The target is ribonuclease VapC from Halobacteria: MFVDTNALFAYFYRGSSQHDEARVAIEAIGDGELPYNPLVTNQYVLDEVVTLLLSRADCRAAHEALETILNEPTFRVLDVSPGLVEHAIEQFRRYDDQAISLTDHVIAVQADERGIDHLFTYDGDFRTFGITVVPHSA

The starting binder is a nanobody, numbered sequentially along its chain: QVQLVESGGGLVQAGDSLRLSCAASGRTLDVPLMGWFRQAPGKERERVASIAVVLGETDYADSVKGRFTISRDNAKRTLYLQMNTLKPEDTAVYYCAARDLRKNDYWGQGTQVTVSS

Co-folded model of the target and the binder:
């Protein structure tokens, strides 16, 4: 299962309205109770989450999130290659009528290339790419 | 502690439908996984269906896939099993189950479903 910035932010930021839900889901995945171990993300998402925690929470929260994502077996951080970025830019150009970030295009292209068909996000716009969004209420 | 109470069982004819309910109470906030199990006389308890409470993802035993639907009403903290096209082999005691983040299992008392031919 791929995981995006807003789901990880919900997990690490106790002030998030989705924090308790994200915590229950991610801890159950990490403990092997749910079948989605590891949670896959990439270097762009890592940058965004840490940056957002610096801005919206504090320096300690951002450093703890960085160490958790890099060191816990629950998470796997993929590289973002130049070829992946080129493919995402091509897709971004095709979706010229939608406010979808380039990072979101990178996630969608990388998930497809890796055969990852589920995305943990609170952003339902990802359904545009044909990926299964969880939670289904998003 | 989580308490689970099943209802909706009964005697039906083959081809009929039933809906089972499971009322959950107590400390339900830390319950990532719920499901329905069944046990026929002289057999082991088997998983029928499960739901990831937060994610909404479901899984079914092959014997019930396409006929049974698990769902949850989060506001009422109620788990459902809609059983369509019932067969005599579906005859069993049906149990609601939950697993918390500490890997404790909670079981209801069960509800009898009997399907006559």
């Amino acid at each position: 299962m791929f995981v995006d910035t807003n789901a990880l932010f919900a997990y690490f930021y106790r002030g998030s309205s989705q924090h308790d839900e994200a915590r229950v889901a991610i801890e159950a995945i990490g403990d092997g109770e749910l079948p989605y171990n590891p949670l896959v993300t990439n270097q762009y998402v890592l940058d965004e989450v840490v940056t957002l925690l610096l801005s919206r929470a504090d320096c300690r929260a951002a450093h703890e999130a960085l160490e958790t994502i890099l060191n816990e077996p629950t998470f796997r951080v993929l590289d973002v290659s130049p070829g992946l970025v080129e493919h995402a830019i091509e897709q971004f150009r095709r979706y010229d009528d939608q406010a979808i970030s380039l990072t979101d295009h990178v996630i969608a292209v990388q998930a497809d290339e890796r055969g990852i068909d589920h995305l943990f996000t609170y952003d339902g716009d990802f359904r545009t790419f044909g990926i299964t969004v969880v939670p289904h209420s998003a | 502690q989580v308490q689970l109470v099943e209802s909706g069982g009964g005697l039906v004819q083959a081809g009929d439908s039933l809906r089972l309910s499971c009322a959950a109470s107590g400390r339900t906030l830390d319950v990532p996984l719920m499901g329905w199990f069944r046990q026929a006389p002289g057999k082991e308890r088997e998983r029928v269906a499960s739901i990831a409470v937060v994610l909404g993802e479901t899984d079914y035993a092959d014997s019930v896939k396409g006929r049974f639907t698990i769902s949850r009403d989060n506001a009422k903290r109620t788990l459902y099993l809609q059983m369509n096209t019932l067969k005599p082999e579906d005859t069993a005691v049906y149990y609601c189950a939950a697993r918390d983040l500490r890997k404790n299992d909670y079981w209801g008392q069960g509800t009898q479903v009997t399907v006559s031919s």

All structures and binding outcomes here are computed predictions, with no experimental measurements behind them.

What happens with K103H, which replaces a lysine in the binder's CDR3 loop that lies against target E33 and forms a salt bridge with it?

The change is predicted to be roughly neutral. Histidine still rests against E33 and makes a hydrogen bond in place of the salt bridge, which probably covers much of the loss. The starting design remains the reference, the best design so far, from which each mutant is made and against which it is judged.

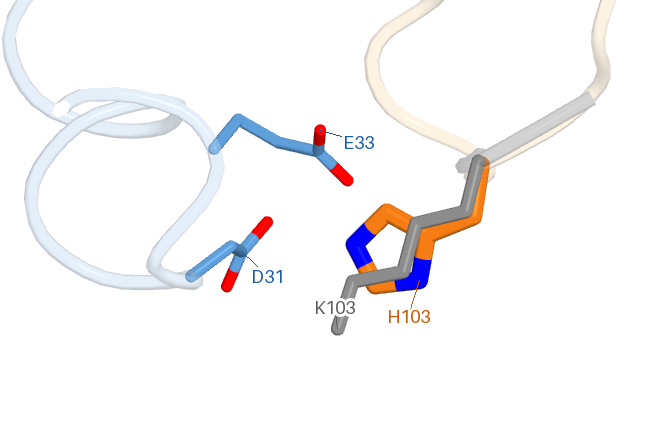
K103H is shown with target D31 and E33, with the old side chain in gray, the new one in orange and target residues in blue. Each close-up shows one of several predicted models, with close polar atoms joined by dashes; some don't hold up in repeat predictions, and the text doesn't count them.

What does E57D do to a CDR2 glutamate that contacts target Y36, V134 and H136 and hydrogen-bonds to H118 and H136?

It is predicted to be deleterious and is not kept. The mutant cannot be placed reliably on the target. Aspartate keeps the charge but is one carbon shorter, so it may fall short of the histidines.

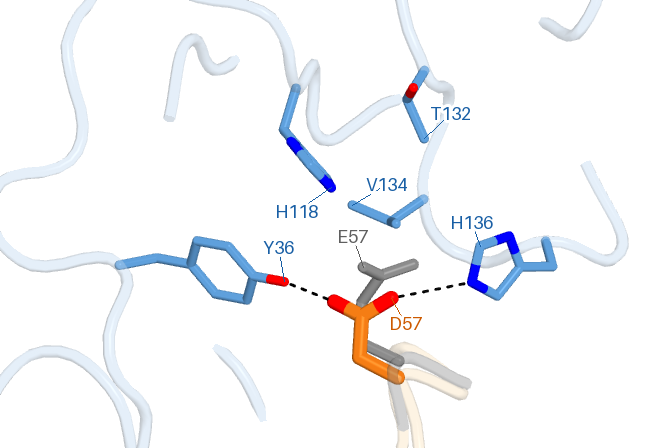
E57D is shown among target Y36, H118, T132, V134 and H136.

How does D30E+V54L fare, given that D30 in CDR1 forms a salt bridge with target R23, and V54 in CDR2 sits against target E21, V24 and A25?

The pair is predicted to be strongly deleterious, and no dependable binding arrangement emerges. Both changes preserve the chemistry but lengthen a side chain facing the same target helix. There may be little spare room there, though either change could be responsible.

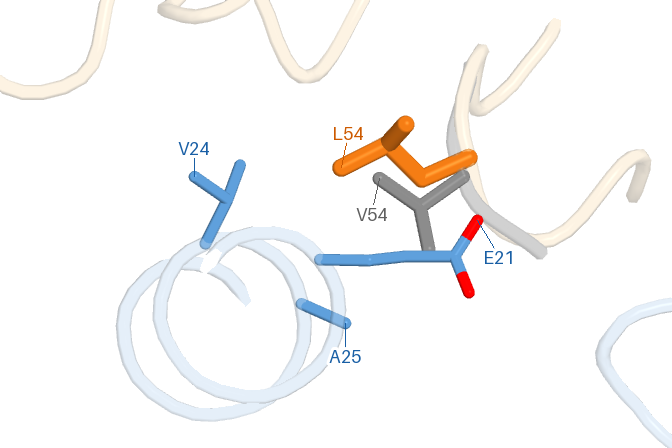
V54L is shown beside target E21, V24 and A25.

What about L33A+V54P, where binder L33 only grazes target E33 and L34, and V54 rests on the helix at target E21, V24 and A25?

This mutant is predicted to be strongly deleterious, with no trustworthy model of the complex. Proline restricts the backbone and could distort CDR2, while trimming L33 could remove support within the binder. The two effects cannot be separated.

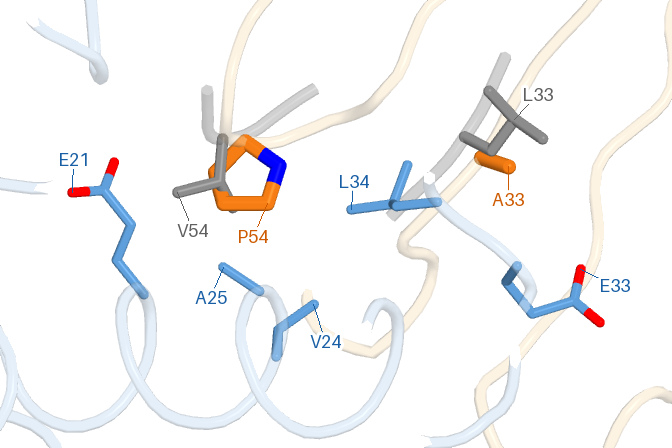
L33A+V54P is shown with target E21, V24, A25, E33 and L34.

What follows from D30L, at the binder aspartate that pairs with target R23?

The change is predicted to be strongly deleterious, and the binder's placement becomes uncertain. Leucine branches much as aspartate does but has no charge to offer the arginine. Since nothing else changes, this suggests that the salt bridge is an important anchor.

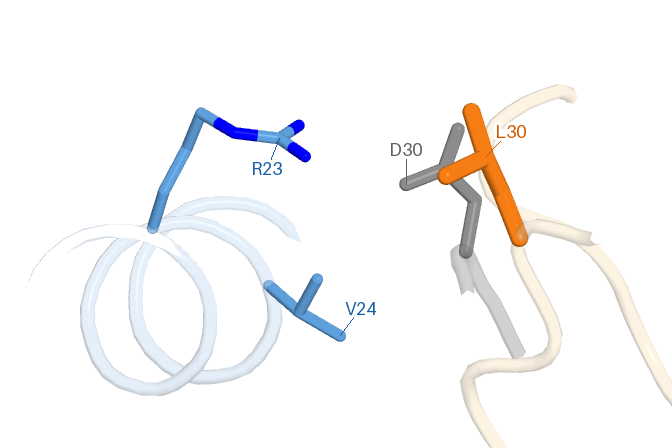
D30L is overlaid on the reference pose beside target R23 and V24.

How does L101T affect the design, when this CDR3 leucine lies across target V24, E27 and A28?

It is predicted to be deleterious, so the starting design is still the reference. The new contacts cannot be read with confidence. Threonine is shorter and more polar, and probably covers the nonpolar patch formed by V24 and A28 less well.

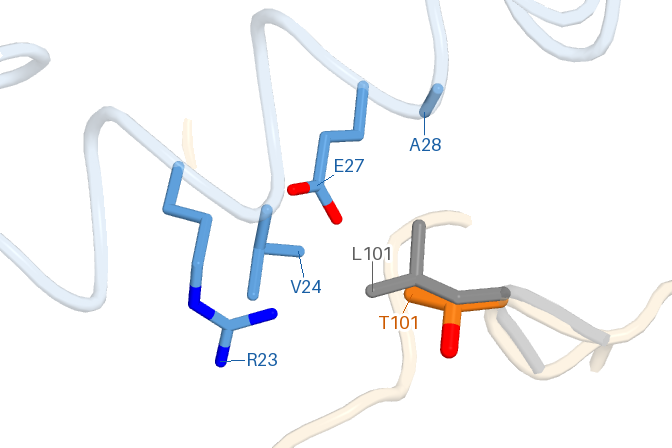
L101T is shown with target R23, V24, E27 and A28.

What comes of P32Y+L55F, where P32 in CDR1 touches target V24 and A28, and L55 in CDR2 sits among target A25, Y36, F120 and V134 with a backbone hydrogen bond to H136?

The pair is predicted to be beneficial and becomes the reference. Y32 lies against target A28, E33 and L34 and hydrogen-bonds to E33. F55 keeps the leucine's contacts and also reaches target M1 and I29. Elsewhere, binder A52 loses its packing with L34, E57 its packing with Y36, and R99 its salt bridge with E33. Fuller occupation of a hydrophobic pocket and the new tyrosine contacts plausibly outweigh these losses, but neither change can be credited alone.

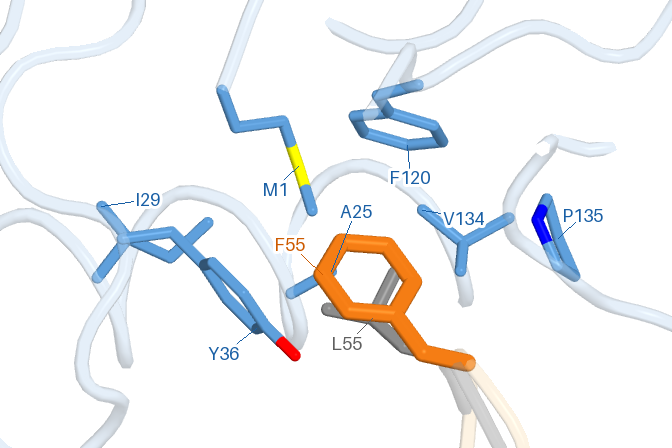
L55F is shown among target M1, A25, I29, Y36, F120, V134 and P135.

What is the effect of F55Y+E57T, which alters both the phenylalanine in that pocket and the binder glutamate that touches target V134 and hydrogen-bonds to H118 and H136?

The effect is predicted to be strongly deleterious, and the mutant has no well-defined position on the target. Tyrosine may bury a hydroxyl among nonpolar side chains, and threonine may be too short for the histidines. Either could account for the result.

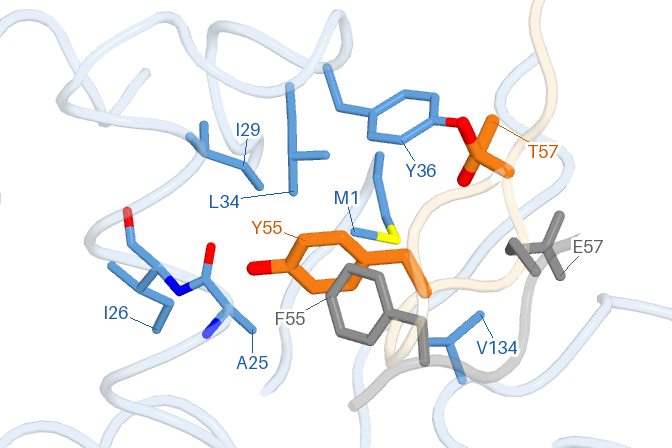
F55Y+E57T is shown with target M1, A25, I26, I29, L34, Y36 and V134.

What does R99N do, now that this CDR3 arginine only brushes target E33?

It is predicted to be beneficial and is carried into the reference. N99 makes no lasting contact with the target, and binder K103 stops packing against E33 while keeping its salt bridge. The contacts do not explain the gain. One possibility is that a long side chain with little left to do was crowding its neighbors.

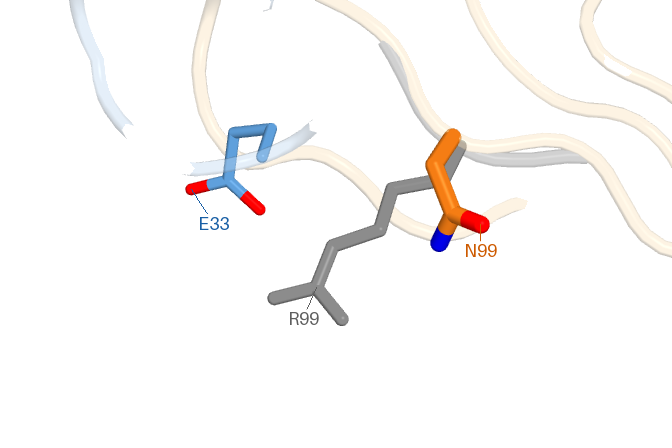
R99N is shown near target E33.

How does F55Y+K103R compare, with binder F55 seated in the hydrophobic pocket and K103 salt-bridged to target E33?

It is predicted to be strongly deleterious and yields no reliable complex. Arginine keeps the positive charge, and both mutants containing F55Y fare badly, so suspicion falls on the added hydroxyl. Neither mutant isolates it, however.

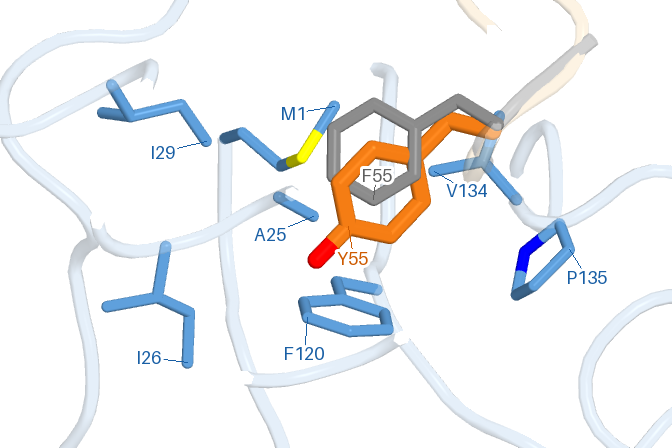
F55Y is overlaid on the reference pose among target M1, A25, I26, I29, F120, V134 and P135.

And D30L+V54M, which replaces the binder's salt-bridge partner for target R23 along with the valine against target E21, V24 and A25?

This combination is predicted to be strongly deleterious, leaving the binding geometry unresolved. D30L alone carries a large penalty in the starting design and may be enough to explain it, so little can be concluded about methionine at 54.

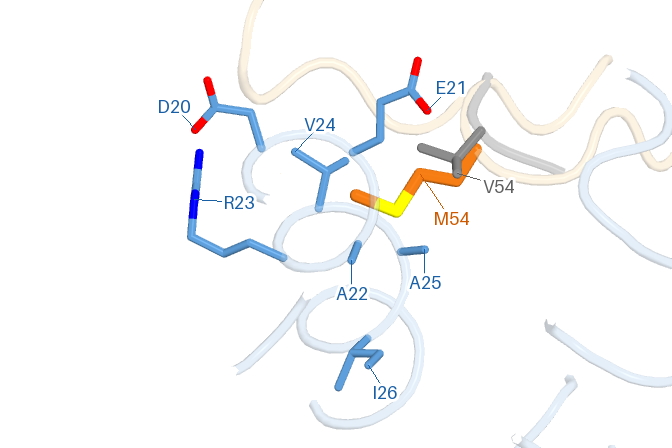
V54M is overlaid on the reference pose beside target residues D20 through I26.

What happens with Y32A+G56Y, when binder Y32 contacts target A28, E33 and L34 with a hydrogen bond to E33, and G56 in CDR2 scarcely meets target H136?

The mutant is predicted to be strongly deleterious. A32 only skims target V24, A28 and L34, and Y56 engages H136 no more than glycine does. Binder A52 gains packing with L34 and F55 with P135, while E57 loses it with V134. Losing the ring and hydrogen bond at 32 is a likely cost, although replacing the flexible glycine may also strain CDR2.

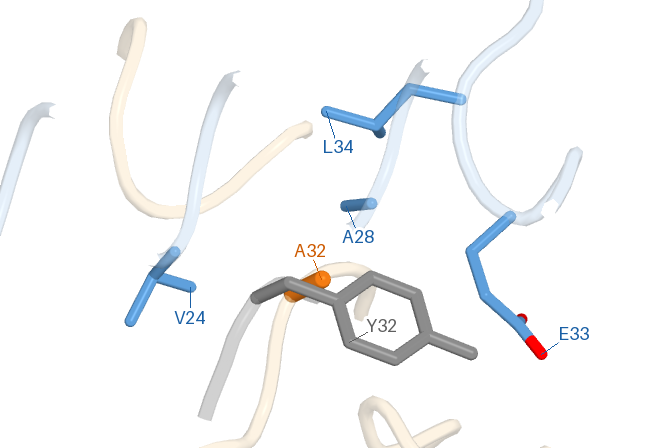
Y32A is shown with target V24, A28, E33 and L34.

What does A52F bring to a CDR2 position where alanine makes only faint contact with target L34?

It is predicted to be deleterious and is set aside. The ring settles against target L34 and P35, but binder E57 loses its hydrogen bond to H118. The bulky side chain may nudge the loop out of position, so added contact at one site need not mean a better interface.

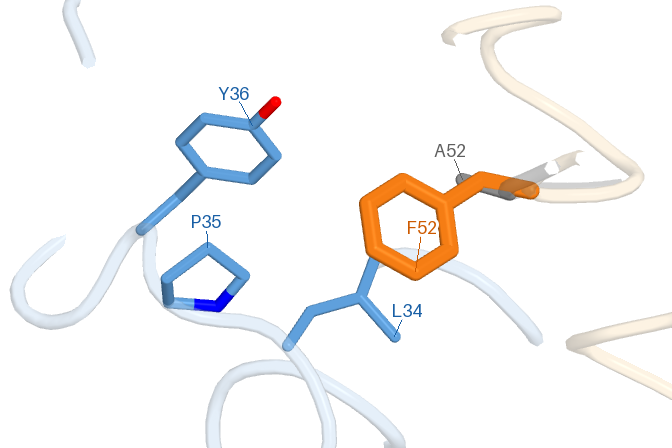
A52F is shown beside target L34, P35 and Y36.

What about A52I+D105E, which changes the same alanine near target L34 together with a CDR3 aspartate that has no consistent target contact?

The pair is predicted to be beneficial, and both changes join the reference. I52 nestles against target L34 and Y36, the hydrogen bonds of E57 persist, and E105 likewise finds no regular partner on the target. A medium-sized hydrophobic side chain filling a gap at 52 is the likelier explanation, but a contribution from D105E cannot be excluded.

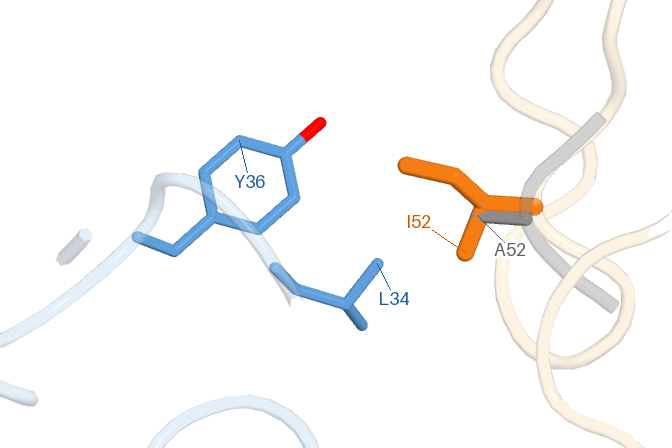
A52I is shown beside target L34 and Y36.

How does L29W+I52W fare, with L29 in CDR1 resting on target D20 and binder I52 on target L34 and Y36?

It is predicted to be strongly deleterious. W29 makes only glancing contact with target R23 and V24. W52 meets L34 and P35 instead of Y36, and binder F55 also loses its packing with Y36. The resemblance to A52F suggests that aromatic rings are too bulky at 52, though L29W may share the blame.

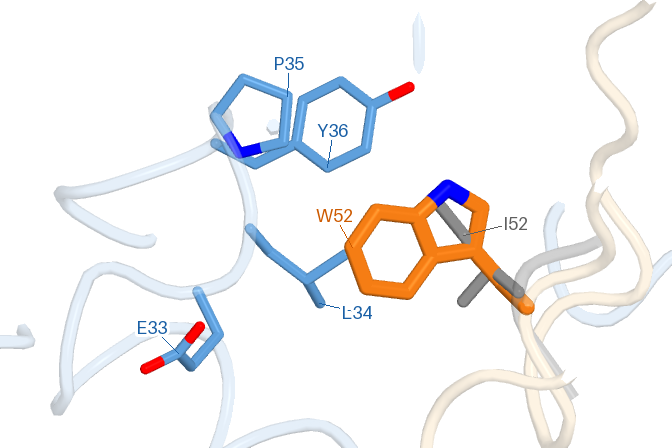
I52W is shown with target E33, L34, P35 and Y36.

What results from F55W+G56L, where binder F55 fills the pocket and makes a backbone hydrogen bond to target H136, a residue that G56 lightly touches?

The result is predicted to be strongly deleterious. W55 keeps the pocket contacts and adds target P135, but the backbone hydrogen bond disappears, and L56 adds little. Binder E57 gains a hydrogen bond to Y36 while losing the one to H118 and its packing with V134, and I52 slips off Y36. The larger ring, the loss of glycine or both appear to displace CDR2.

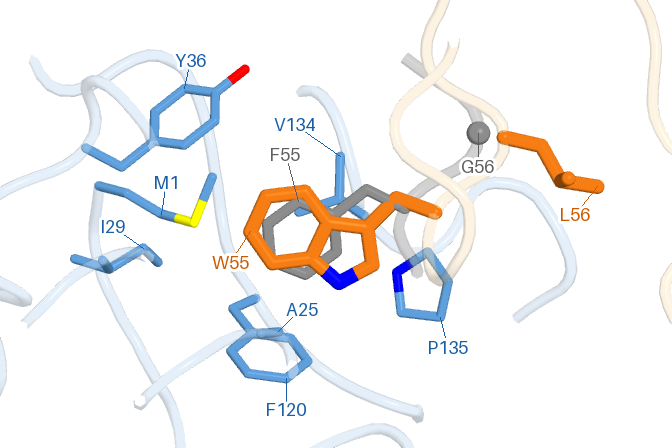
F55W+G56L is shown among target M1, A25, I29, Y36, F120, V134 and P135.

What does F55H do to the binder ring surrounded by target M1, A25, I29, Y36, F120 and V134?

This single change is predicted to be strongly deleterious, and the binder no longer takes up a clear position. Histidine is aromatic, but smaller and much more polar than phenylalanine. Together with the tyrosine mutants, it suggests that the pocket needs a nonpolar occupant and that a ring alone is insufficient.

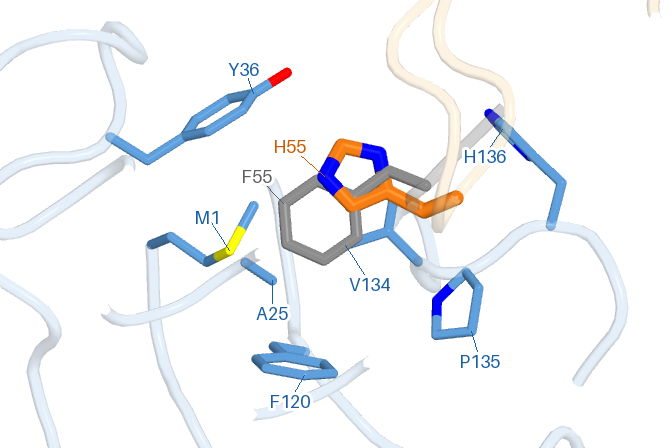
F55H is overlaid on the reference pose among target M1, A25, Y36, F120, V134, P135 and H136.

How does D30I+G56N turn out, given the salt bridge from binder D30 to target R23 and the slight contact of G56 with target H136?

It is predicted to be strongly deleterious, and the reference stands. The salt bridge is gone, I30 just grazes target V24, and N56 only brushes target H136, S137 and A138. Binder F55 gains contact with P135, but I52 loses Y36. E57 trades its hydrogen bond to H136 for one to Y36 and comes off V134. The missing charge is a likely cause, as with D30L, and rearrangement of CDR2 may add to it.

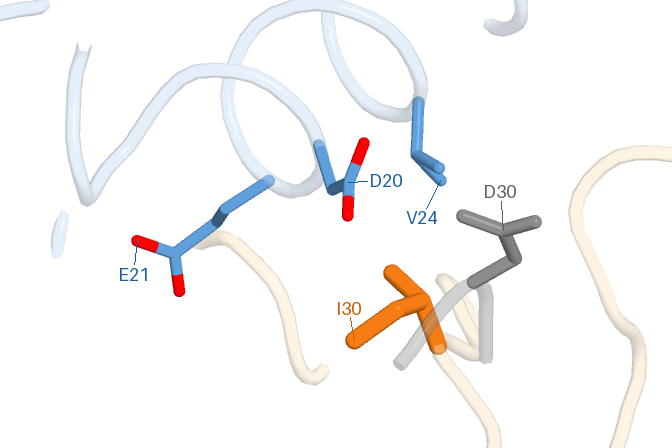
D30I is shown with target D20, E21 and V24, with the reference binder overlaid on the mutant's pose.

The best design overall carries P32Y+A52I+L55F+R99N+D105E. It is predicted to be far better than the start, although its modelled interface is only moderately certain.

Its sequence is: QVQLVESGGGLVQAGDSLRLSCAASGRTLDVYLMGWFRQAPGKERERVASIIVVFGETDYADSVKGRFTISRDNAKRTLYLQMNTLKPEDTAVYYCAANDLRKNEYWGQGTQVTVSS

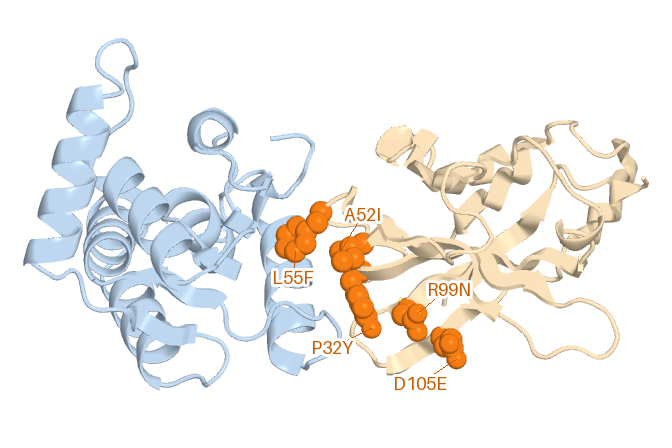
The final complex is shown with the target in pale blue, the binder in pale orange and the side chains that differ from the start as orange spheres.

What, then, does this target want from a binder?

The predictions favor a closely fitted hydrophobic center. Phenylalanine at binder position 55 occupies the pocket formed by target M1, A25, I29, Y36, F120 and V134 while keeping its backbone hydrogen bond to H136. Isoleucine at 52 covers target L34 and Y36, and tyrosine at 32 lies over target A28 and L34 and hydrogen-bonds to E33. Each arrives with a partner change, so their individual benefits are inferred. Along the target helix around V24, the favored design retains binder V54 and L101, with L29 nearby on target D20.

Around that center, the predictions favor polar side chains of suitable charge and reach: aspartate at 30 for target R23, glutamate at 57 for target H118 and H136, and lysine at 103 for target E33, where histidine does about as well in the starting design. At 99, asparagine is preferred to an arginine that has lost its salt bridge.

They argue against a hydrophobic residue at 30, a shorter side chain at 57, threonine at 101, an aromatic ring at 52, and a more polar or larger ring at 55. Every mutant that replaces V54 or G56 also fares much worse, though always alongside another change, so keeping both is the cautious choice.